# Side-chain replacements in a minibinder against a Vibrio LprI domain protein

The chemical problem at this site was to fit one binder surface to a mixture of aliphatic and aromatic side chains, small polar groups and glycine-containing loops. Covering nonpolar surface is generally favorable, but polar groups stripped of water need new partners. The target was a Vibrio protein containing a lysozyme inhibitor LprI N-terminal domain, and the binder was a 94-residue helical miniprotein. All structures and binding outcomes described here were computed, not measured.

Target sequence: MKLLGLLVLLFSFSSIASDYTDSYKQCTNNSTGSIDKAFSCIDKEIVFNQSLINKVFDTNKSNSEIDRILKIISNNVEKEYRVASDSCAIYAEIYQGGQAGQLLQRQCYLDRIIYIRKFVLDAEELTSFNYDE

Starting binder: SETLLMALVKYLRANLPKSLSPKVKDFYFEIFSTLAGIGSGELEVSDVERLIEEMEGEIPPETAERLLELAQEVKDDPDATPEQIIQAILEIAQ

The predicted pose of the binder on its target:
């Protein structure tokens, strides 16, 4: 009787969808038959989220006070990416190699990058409210 | 915070017999991916045959036959879901 366990997993999945683009959701829904396609879906979403983070820093360079405050994050973002990558390598160890481990490792990294993006966007908004020119 | 695909992959790996080697456990993940591709029309039953051959005899003949039968059933049933495919794989992998 494992059907109930699968149904519980289905219910938890709706909160995940709010953090991803429609493009990513459609891409992954169409990828169950191709591991390489699933990797590509995840990699594209990683690049997209990193581009949003970079856009925040680039957009605010012309406002010296906002730029100064956001530099707290921007000076360390590459270190945060490295920490996320190192932490997500645990899935390769748990699954003892193999493609399942690689898939989960990539998804872990995407979710960590999304977390950083959400923080950076929140910081931009709050800084704008308090330092708007 | 977890996609359906990732939840299904974790569920499959957690419910495979612990006695299976890491290589055979990853084989069943590849079987799941391939069967999903047969259901979507992207792959063929011969792709399951290829995966079995790549295992170089590590898959018992009875198990191989049941996997090929499942591949044909998935090909013939456009309503087969990923959840149903996983349950069938787990029954075969006993």
């Amino acid at each position: 009787m494992k059907l109930l366990g699968l149904l519980v997993l289905l219910f938890s999945f709706s909160s995940i969808a709010s953090d991803y683009t429609d493009s990513y959701k459609q891409c992954t829904n169409n990828s169950t038959g191709s591991i390489d396609k699933a990797f590509s879906c995840i990699d594209k979403e990683i690049v997209f989220n990193q581009s949003l983070i970079n856009k925040v820093f680039d957009t605010n360079k012309s406002n010296s006070e906002i730029d100064r405050i956001l530099k707290i994050i921007s000076n360390n973002v590459e270190k945060e990416y490295r920490v996320a990558s190192d932490s997500c390598a645990i899935y390769a160890e748990i699954y003892q190699g193999g493609q399942a481990g690689q898939l989960l490792q990539r998804q872990c990294y995407l979710d960590r990058i999304i977390y950083i993006r959400k923080f950076v966007l929140d910081a931009e908004e709050l800084t704008s409210f308090n330092y708007d020119e | 915070s977890e996609t359906l695909l990732m939840a299904l992959v974790k569920y499959l790996r957690a419910n495979l017999p612990k006695s299976l080697s890491p290589k055979v456990k990853d084989f069943y993940f590849e079987i799941f991916s391939t069967l999903a591709g047969i259901g979507s029309g992207e792959l063929e039953v011969s792709d399951v045959e290829r995966l079995i051959e790549e295992m170089e005899g590590e898959i018992p003949p009875e198990t191989a036959e049941r996997l090929l039968e499942l591949a044909q059933e998935v090909k013939d049933d456009p309503d087969a879901t990923p959840e149903q495919i996983i349950q069938a794989i787990l029954e075969i992998a006993q």

In the starting model, binder T3 lay against target Y20 and Y24. The binder's first helix set M6, K10 and R13 along target Y95, L103, L104 and Q107. Its second helix ran from P22, beside target Q96, through D26 and F29 to A36, beside target T32.

1. S33M+S40K made the binder more potent in prediction and became the current lead. Both positions lay on the second helix. Serine 33 had met target I35, whereas methionine also reached T32. Serine 40 had lacked a steady partner, whereas lysine hydrogen-bonded to target T32 and the N30 backbone. Longer reach probably helped, but neither replacement could be credited alone.

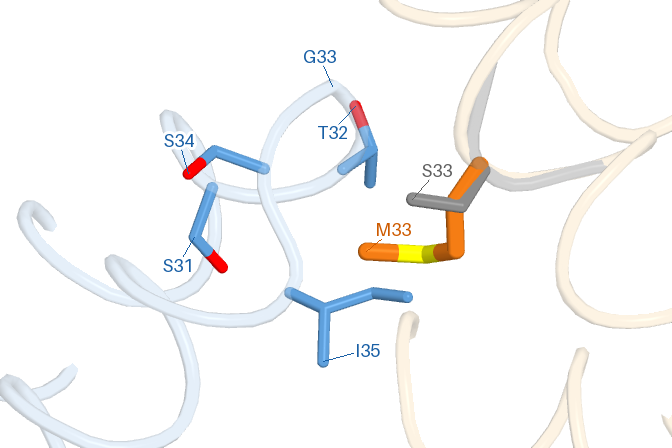
S33M beside target S31 to I35, with the old side chain gray, the new one orange and target residues blue. In every panel, a dashed line is a polar contact in that particular model; a bond that most other predictions lack is treated as absent in the text.

2. With M33N, predicted binding stayed about level with the current lead, which kept methionine. Asparagine gave up target I35 but still touched T32 and hydrogen-bonded to the G33 backbone. The binder shifted, bringing its K10 to target Y91. The new polar contacts may have offset the lost nonpolar one.

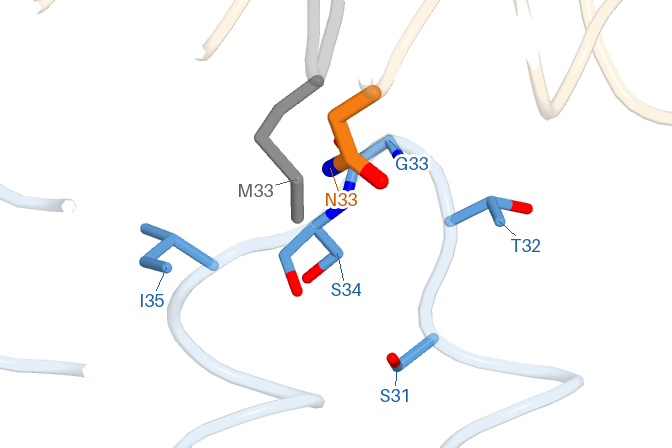
M33N beside target T32, G33 and I35.

3. L43F was expected to weaken binding and was dropped. This binder loop leucine had only grazed target G33, and phenylalanine found no stable partner. The binder moved, and its A36 and K40 lost contacts with target T32, suggesting an indirect cost of accommodating the ring.

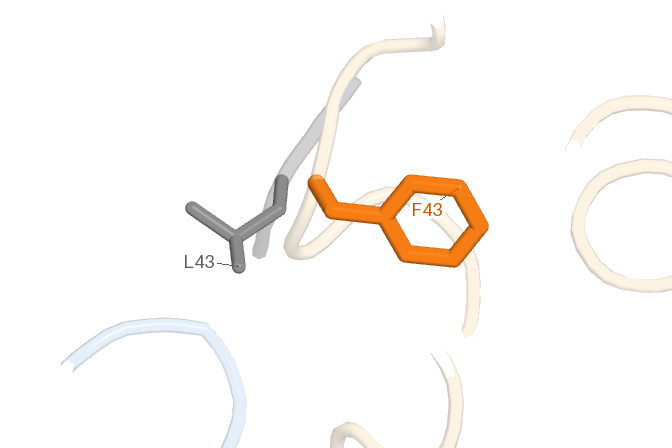
L43F, with the old binder laid onto the new pose and no target residue near enough to draw.

4. G37H sharply lowered predicted affinity and was set aside. The glycine, on the second helix, had just brushed target G33, and the histidine variant could not be placed reliably. Helix and loop probably approached too closely here to admit a ring.

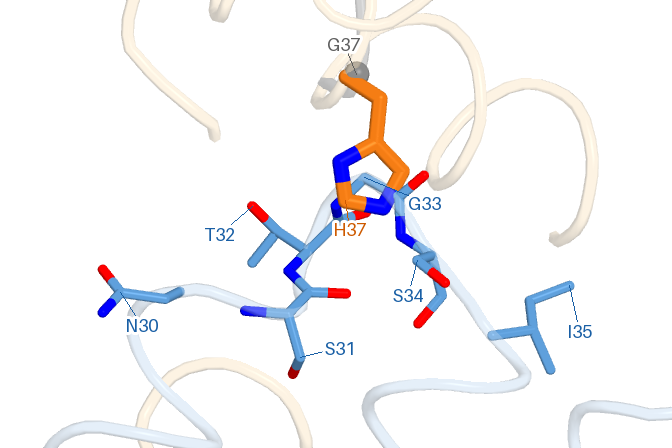
G37H laid onto the earlier pose, beside target N30 to I35.

5. D26Q left the binder less potent in the model, so aspartate stayed. From the second helix, it had rested against target G98 and hydrogen-bonded to the backbone of Q99 and A100. Glutamine gave no dependable binding geometry. A short carboxylate suits consecutive backbone NH groups, and a longer, neutral amide presumably matched them less well.

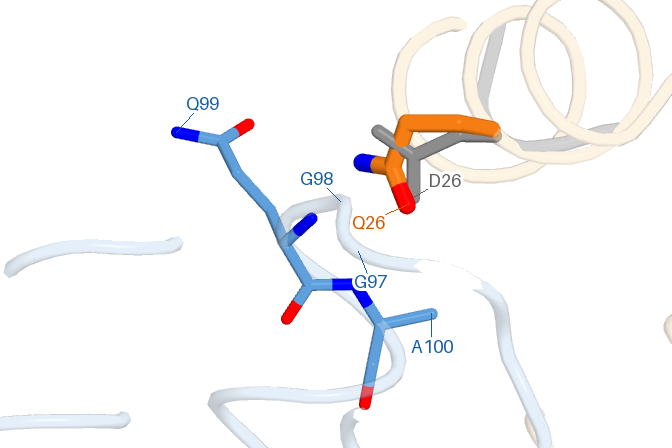
D26Q laid onto the earlier pose, beside target G97 to A100.

6. With R13I, computed binding improved greatly, and the variant became the current lead. Both side chains met target Y95 from the first helix, but the pose shifted. Binder V9 gained target L103, binder F32 gained target T32, and binder T3 regained target Y20, although binder K40 lost a hydrogen bond to target T32. A compact hydrocarbon probably suited the nonpolar surroundings of the tyrosine better than a long, charged arginine.

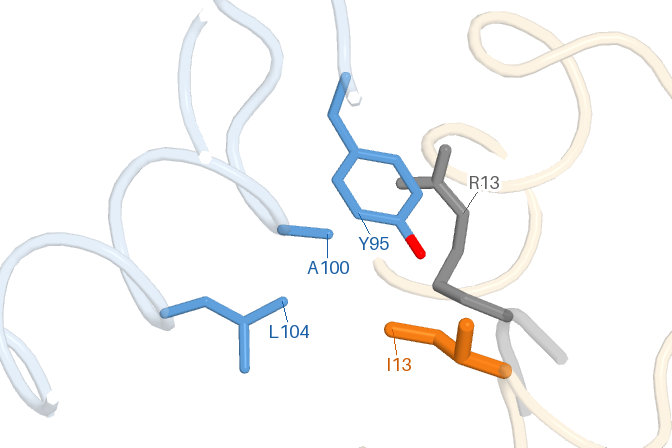
R13I beside target Y95, A100 and L104.

7. E30Y was predicted to weaken binding severely and was not kept. Glutamate on the second helix had touched target Q99, and tyrosine added I35. However, binder V9 slid from target L103 to L104, while binder F32 and M33 lost target T32 and G33, respectively. The ring seemed to gain its contact at its neighbors' expense.

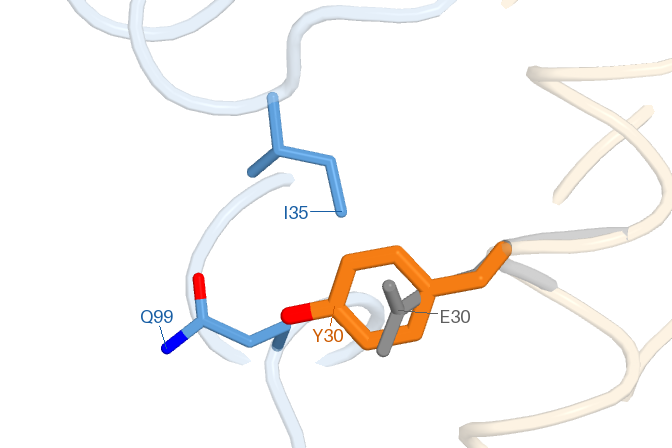
E30Y beside target I35 and Q99, with the old binder laid onto the new pose.

8. F32T cut modelled affinity steeply, and phenylalanine was retained. Its ring had reached from the second helix to target T32, whereas the binder's new threonine held no lasting contact. Binder V9 also lost target L103, and binder M33 lost target G33 and S34. The ring's bulk may have supported the surrounding interface.

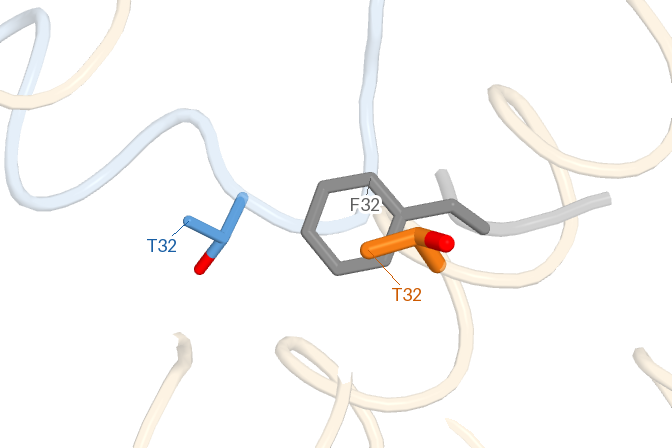
Binder replacement F32T beside target T32.

9. L5A+F32A rendered the binder far less potent in prediction and was discarded. Binder L5, on the first helix, had skimmed target T28, S31, T32 and A38, while binder F32 had leaned on target T32. With both cut back to methyl groups, no convincing complex emerged. Lost nonpolar bulk was a plausible cause, though the two effects could not be separated.

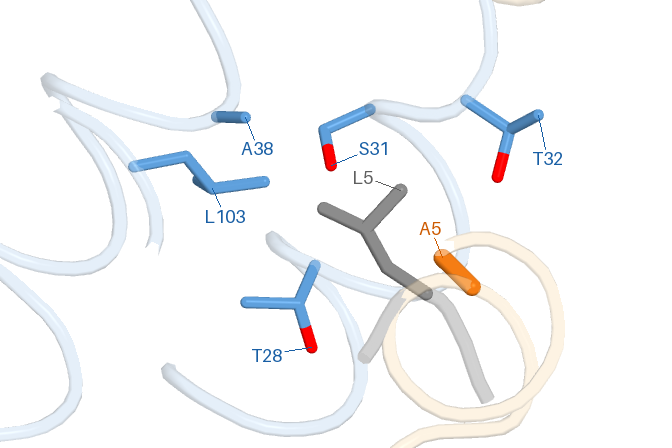
L5A laid onto the earlier pose, beside target T28, S31, T32, A38 and L103.

10. With L5R, predicted binding fell far below the current lead, which stood. Like leucine, arginine made only glancing contact with target T28, S31 and A38. The binder shifted and gained hydrogen bonds to target Q99, but its T3 left target Y20 and Y24, and its V9 left target L103. The long, charged side chain apparently unseated the first helix.

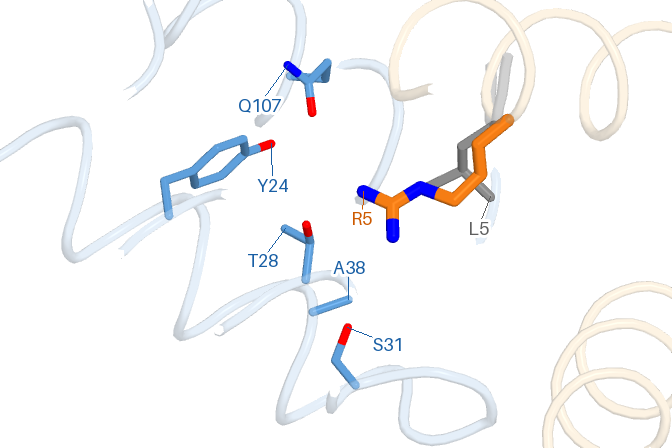
L5R beside target Y24, T28, S31 and A38, with the old binder laid onto the new pose.

11. G37H, now on the lead carrying I13, was again expected to weaken binding greatly and was dropped. Glycine's light touch on target G33 gave way to an uncertain placement of the whole binder, consistent with too little room beside that loop.

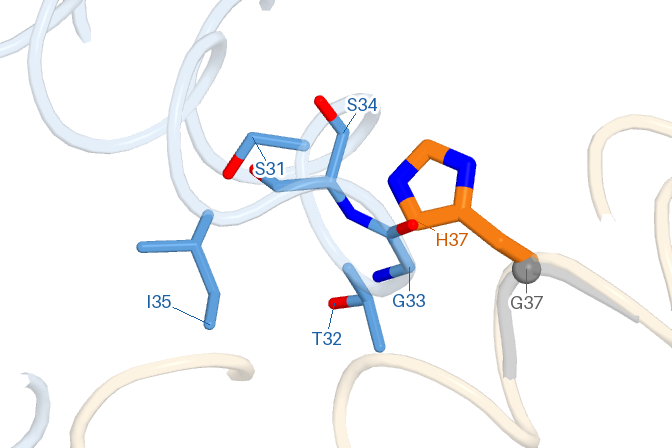
G37H laid onto the earlier pose, beside target S31 to I35.

12. D26Y greatly reduced computed affinity and was rejected. No trustworthy pose remained to inspect, but a bulky phenol was unlikely to reproduce aspartate's hydrogen bonds to the backbone of target Q99 and A100. Together with the glutamine result, this suggested a preference for a short, charged acceptor.

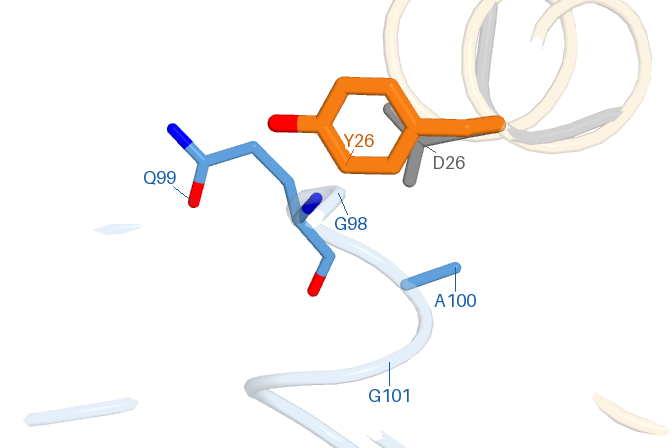
D26Y laid onto the earlier pose, beside target G98 to G101.

13. E30Q+M33Q made the binder neither clearly more nor less potent in prediction, so the current lead stayed. Binder Q30 preserved glutamate's contact with target Q99. Binder Q33 traded methionine's packing along target T32 to I35 for a hydrogen bond to the G33 backbone. This echoed the asparagine result, although opposing effects within the pair could not be excluded.

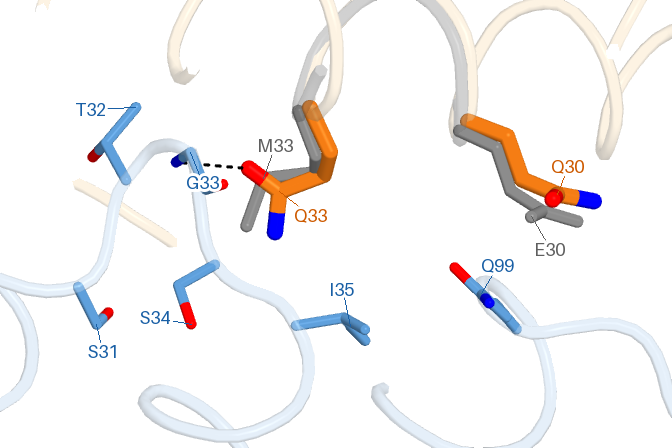
E30Q+M33Q beside target S31 to I35 and Q99.

14. With F29K, modelled binding deteriorated sharply relative to the current lead, which was kept. From the second helix, phenylalanine had nestled among target I35, Q99, A100 and L103. The lysine variant found no reliable seat, probably because it removed a broad ring and brought a charge into a largely nonpolar patch.

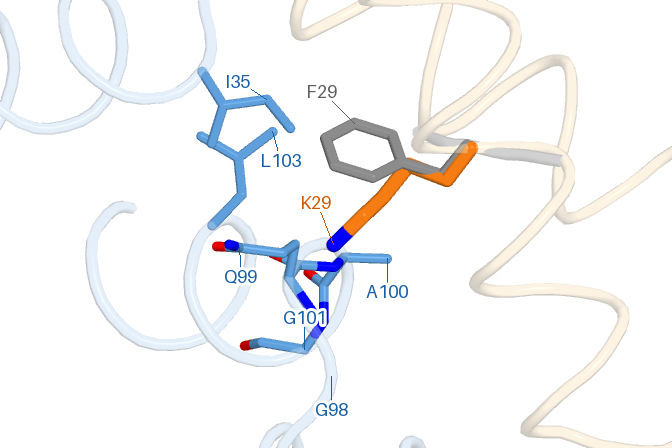
F29K laid onto the earlier pose, beside target I35, Q99, A100 and L103.

15. I13L was predicted to strengthen binding and became the current lead. Both isomers lay against target Y95, so the contacts did not explain the gain. Leucine branches farther from the backbone and generally suits a helix better, which may have contributed.

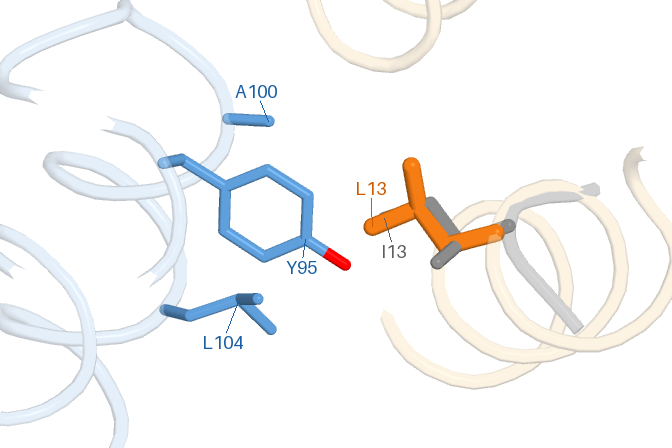
I13L beside target Y95, A100 and L104.

16. M6N greatly weakened predicted affinity and was not carried forward. Methionine on the first helix had spanned target L103 and Q107, while asparagine kept only Q107. A new hydrogen bond from the binder's S1 backbone to target Y20 apparently could not repay the lost nonpolar packing.

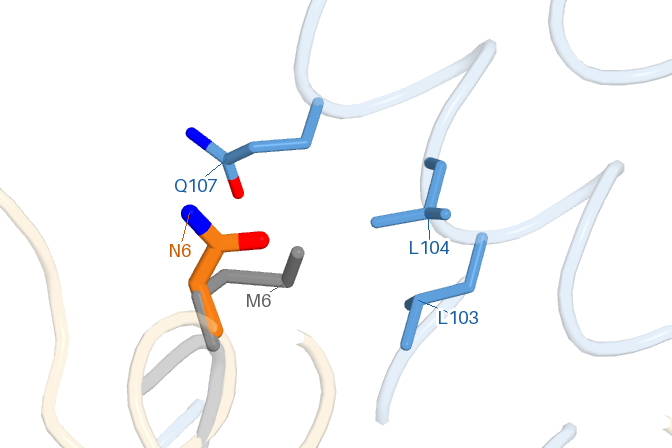
M6N beside target L103, L104 and Q107.

17. L5R, now on the lead carrying L13, again left the binder far less potent in the model and was dropped. Where leucine had made only light contact, arginine pressed against target T28 and hydrogen-bonded to S31. Yet the pose shifted, separating binder V9 from target L103 and binder M33 from target G33 and S34. The wider fit seemed to matter more than the local gain.

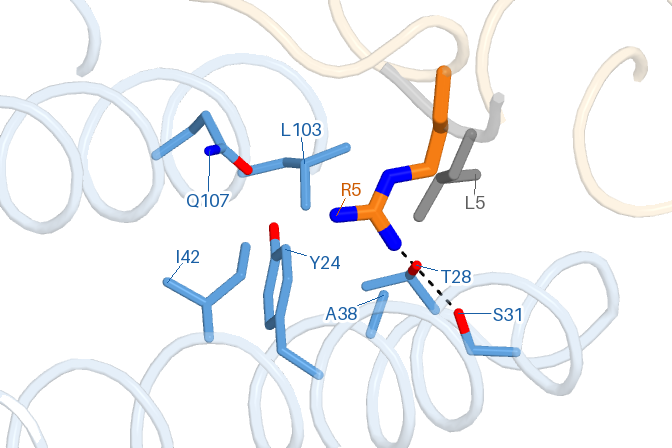
L5R beside target Y24, T28, S31, A38 and L103.

18. With E30Y, predicted binding again fell far below the current lead, and glutamate stayed. Tyrosine turned faint contacts with target I35 and Q99 into firm ones. As before, binder V9 moved from target L103 to L104 and binder M33 lost target G33, supporting the idea that a ring here disturbed both helices' contacts.

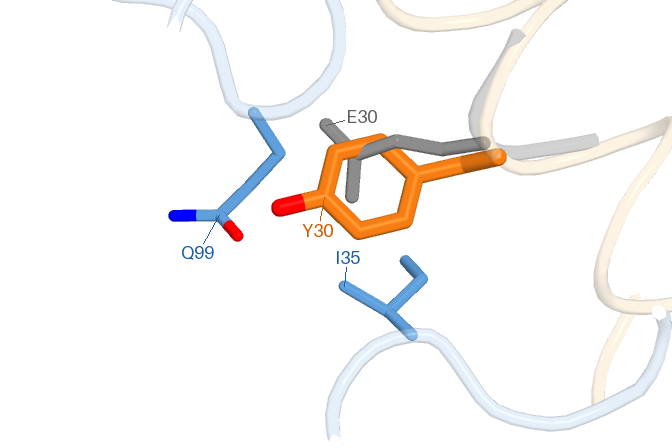
E30Y beside target I35 and Q99.

The best design overall came from trial 15. It carried R13L+S33M+S40K relative to the start and was predicted to bind far better, with a confidently modelled interface.

Final binder: SETLLMALVKYLLANLPKSLSPKVKDFYFEIFMTLAGIGKGELEVSDVERLIEEMEGEIPPETAERLLELAQEVKDDPDATPEQIIQAILEIAQ

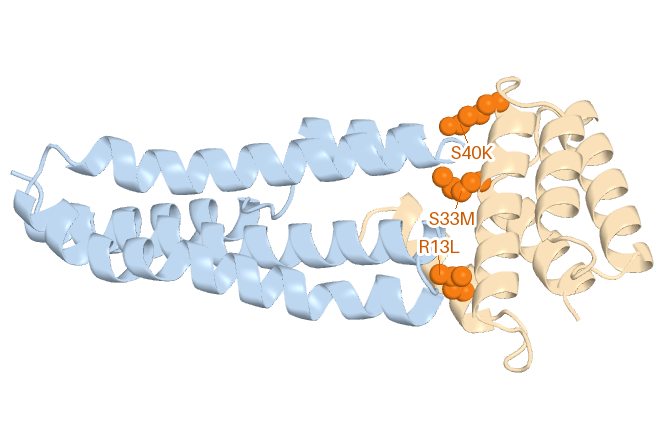
The final complex, with the target pale blue, the binder pale orange and side chains that differ from the start as orange spheres.

The predictions favored a nonpolar face on the binder's first helix, with M6 and V9 against target L103 and an aliphatic residue at position 13, preferably leucine, against target Y95. On the second helix, they favored D26 for the backbone of target Q99 and A100, and aromatic F29 between target I35 and L103. Binder position 33 tolerated methionine or an amide able to bond to the target G33 backbone. Binder K40 reached the backbone of target N30 and T32, though its contribution was never isolated.

The predictions also favored keeping binder L5, F32, G37 and L43, despite their slight or inconstant target contacts. They disfavored positive charge at binder positions 5, 13 and 29, a short polar residue at 6 or 32, glutamine at 26, and the rings tried at 26, 30, 37 and 43. An extra local contact brought no predicted benefit when it loosened the fit of the two helices.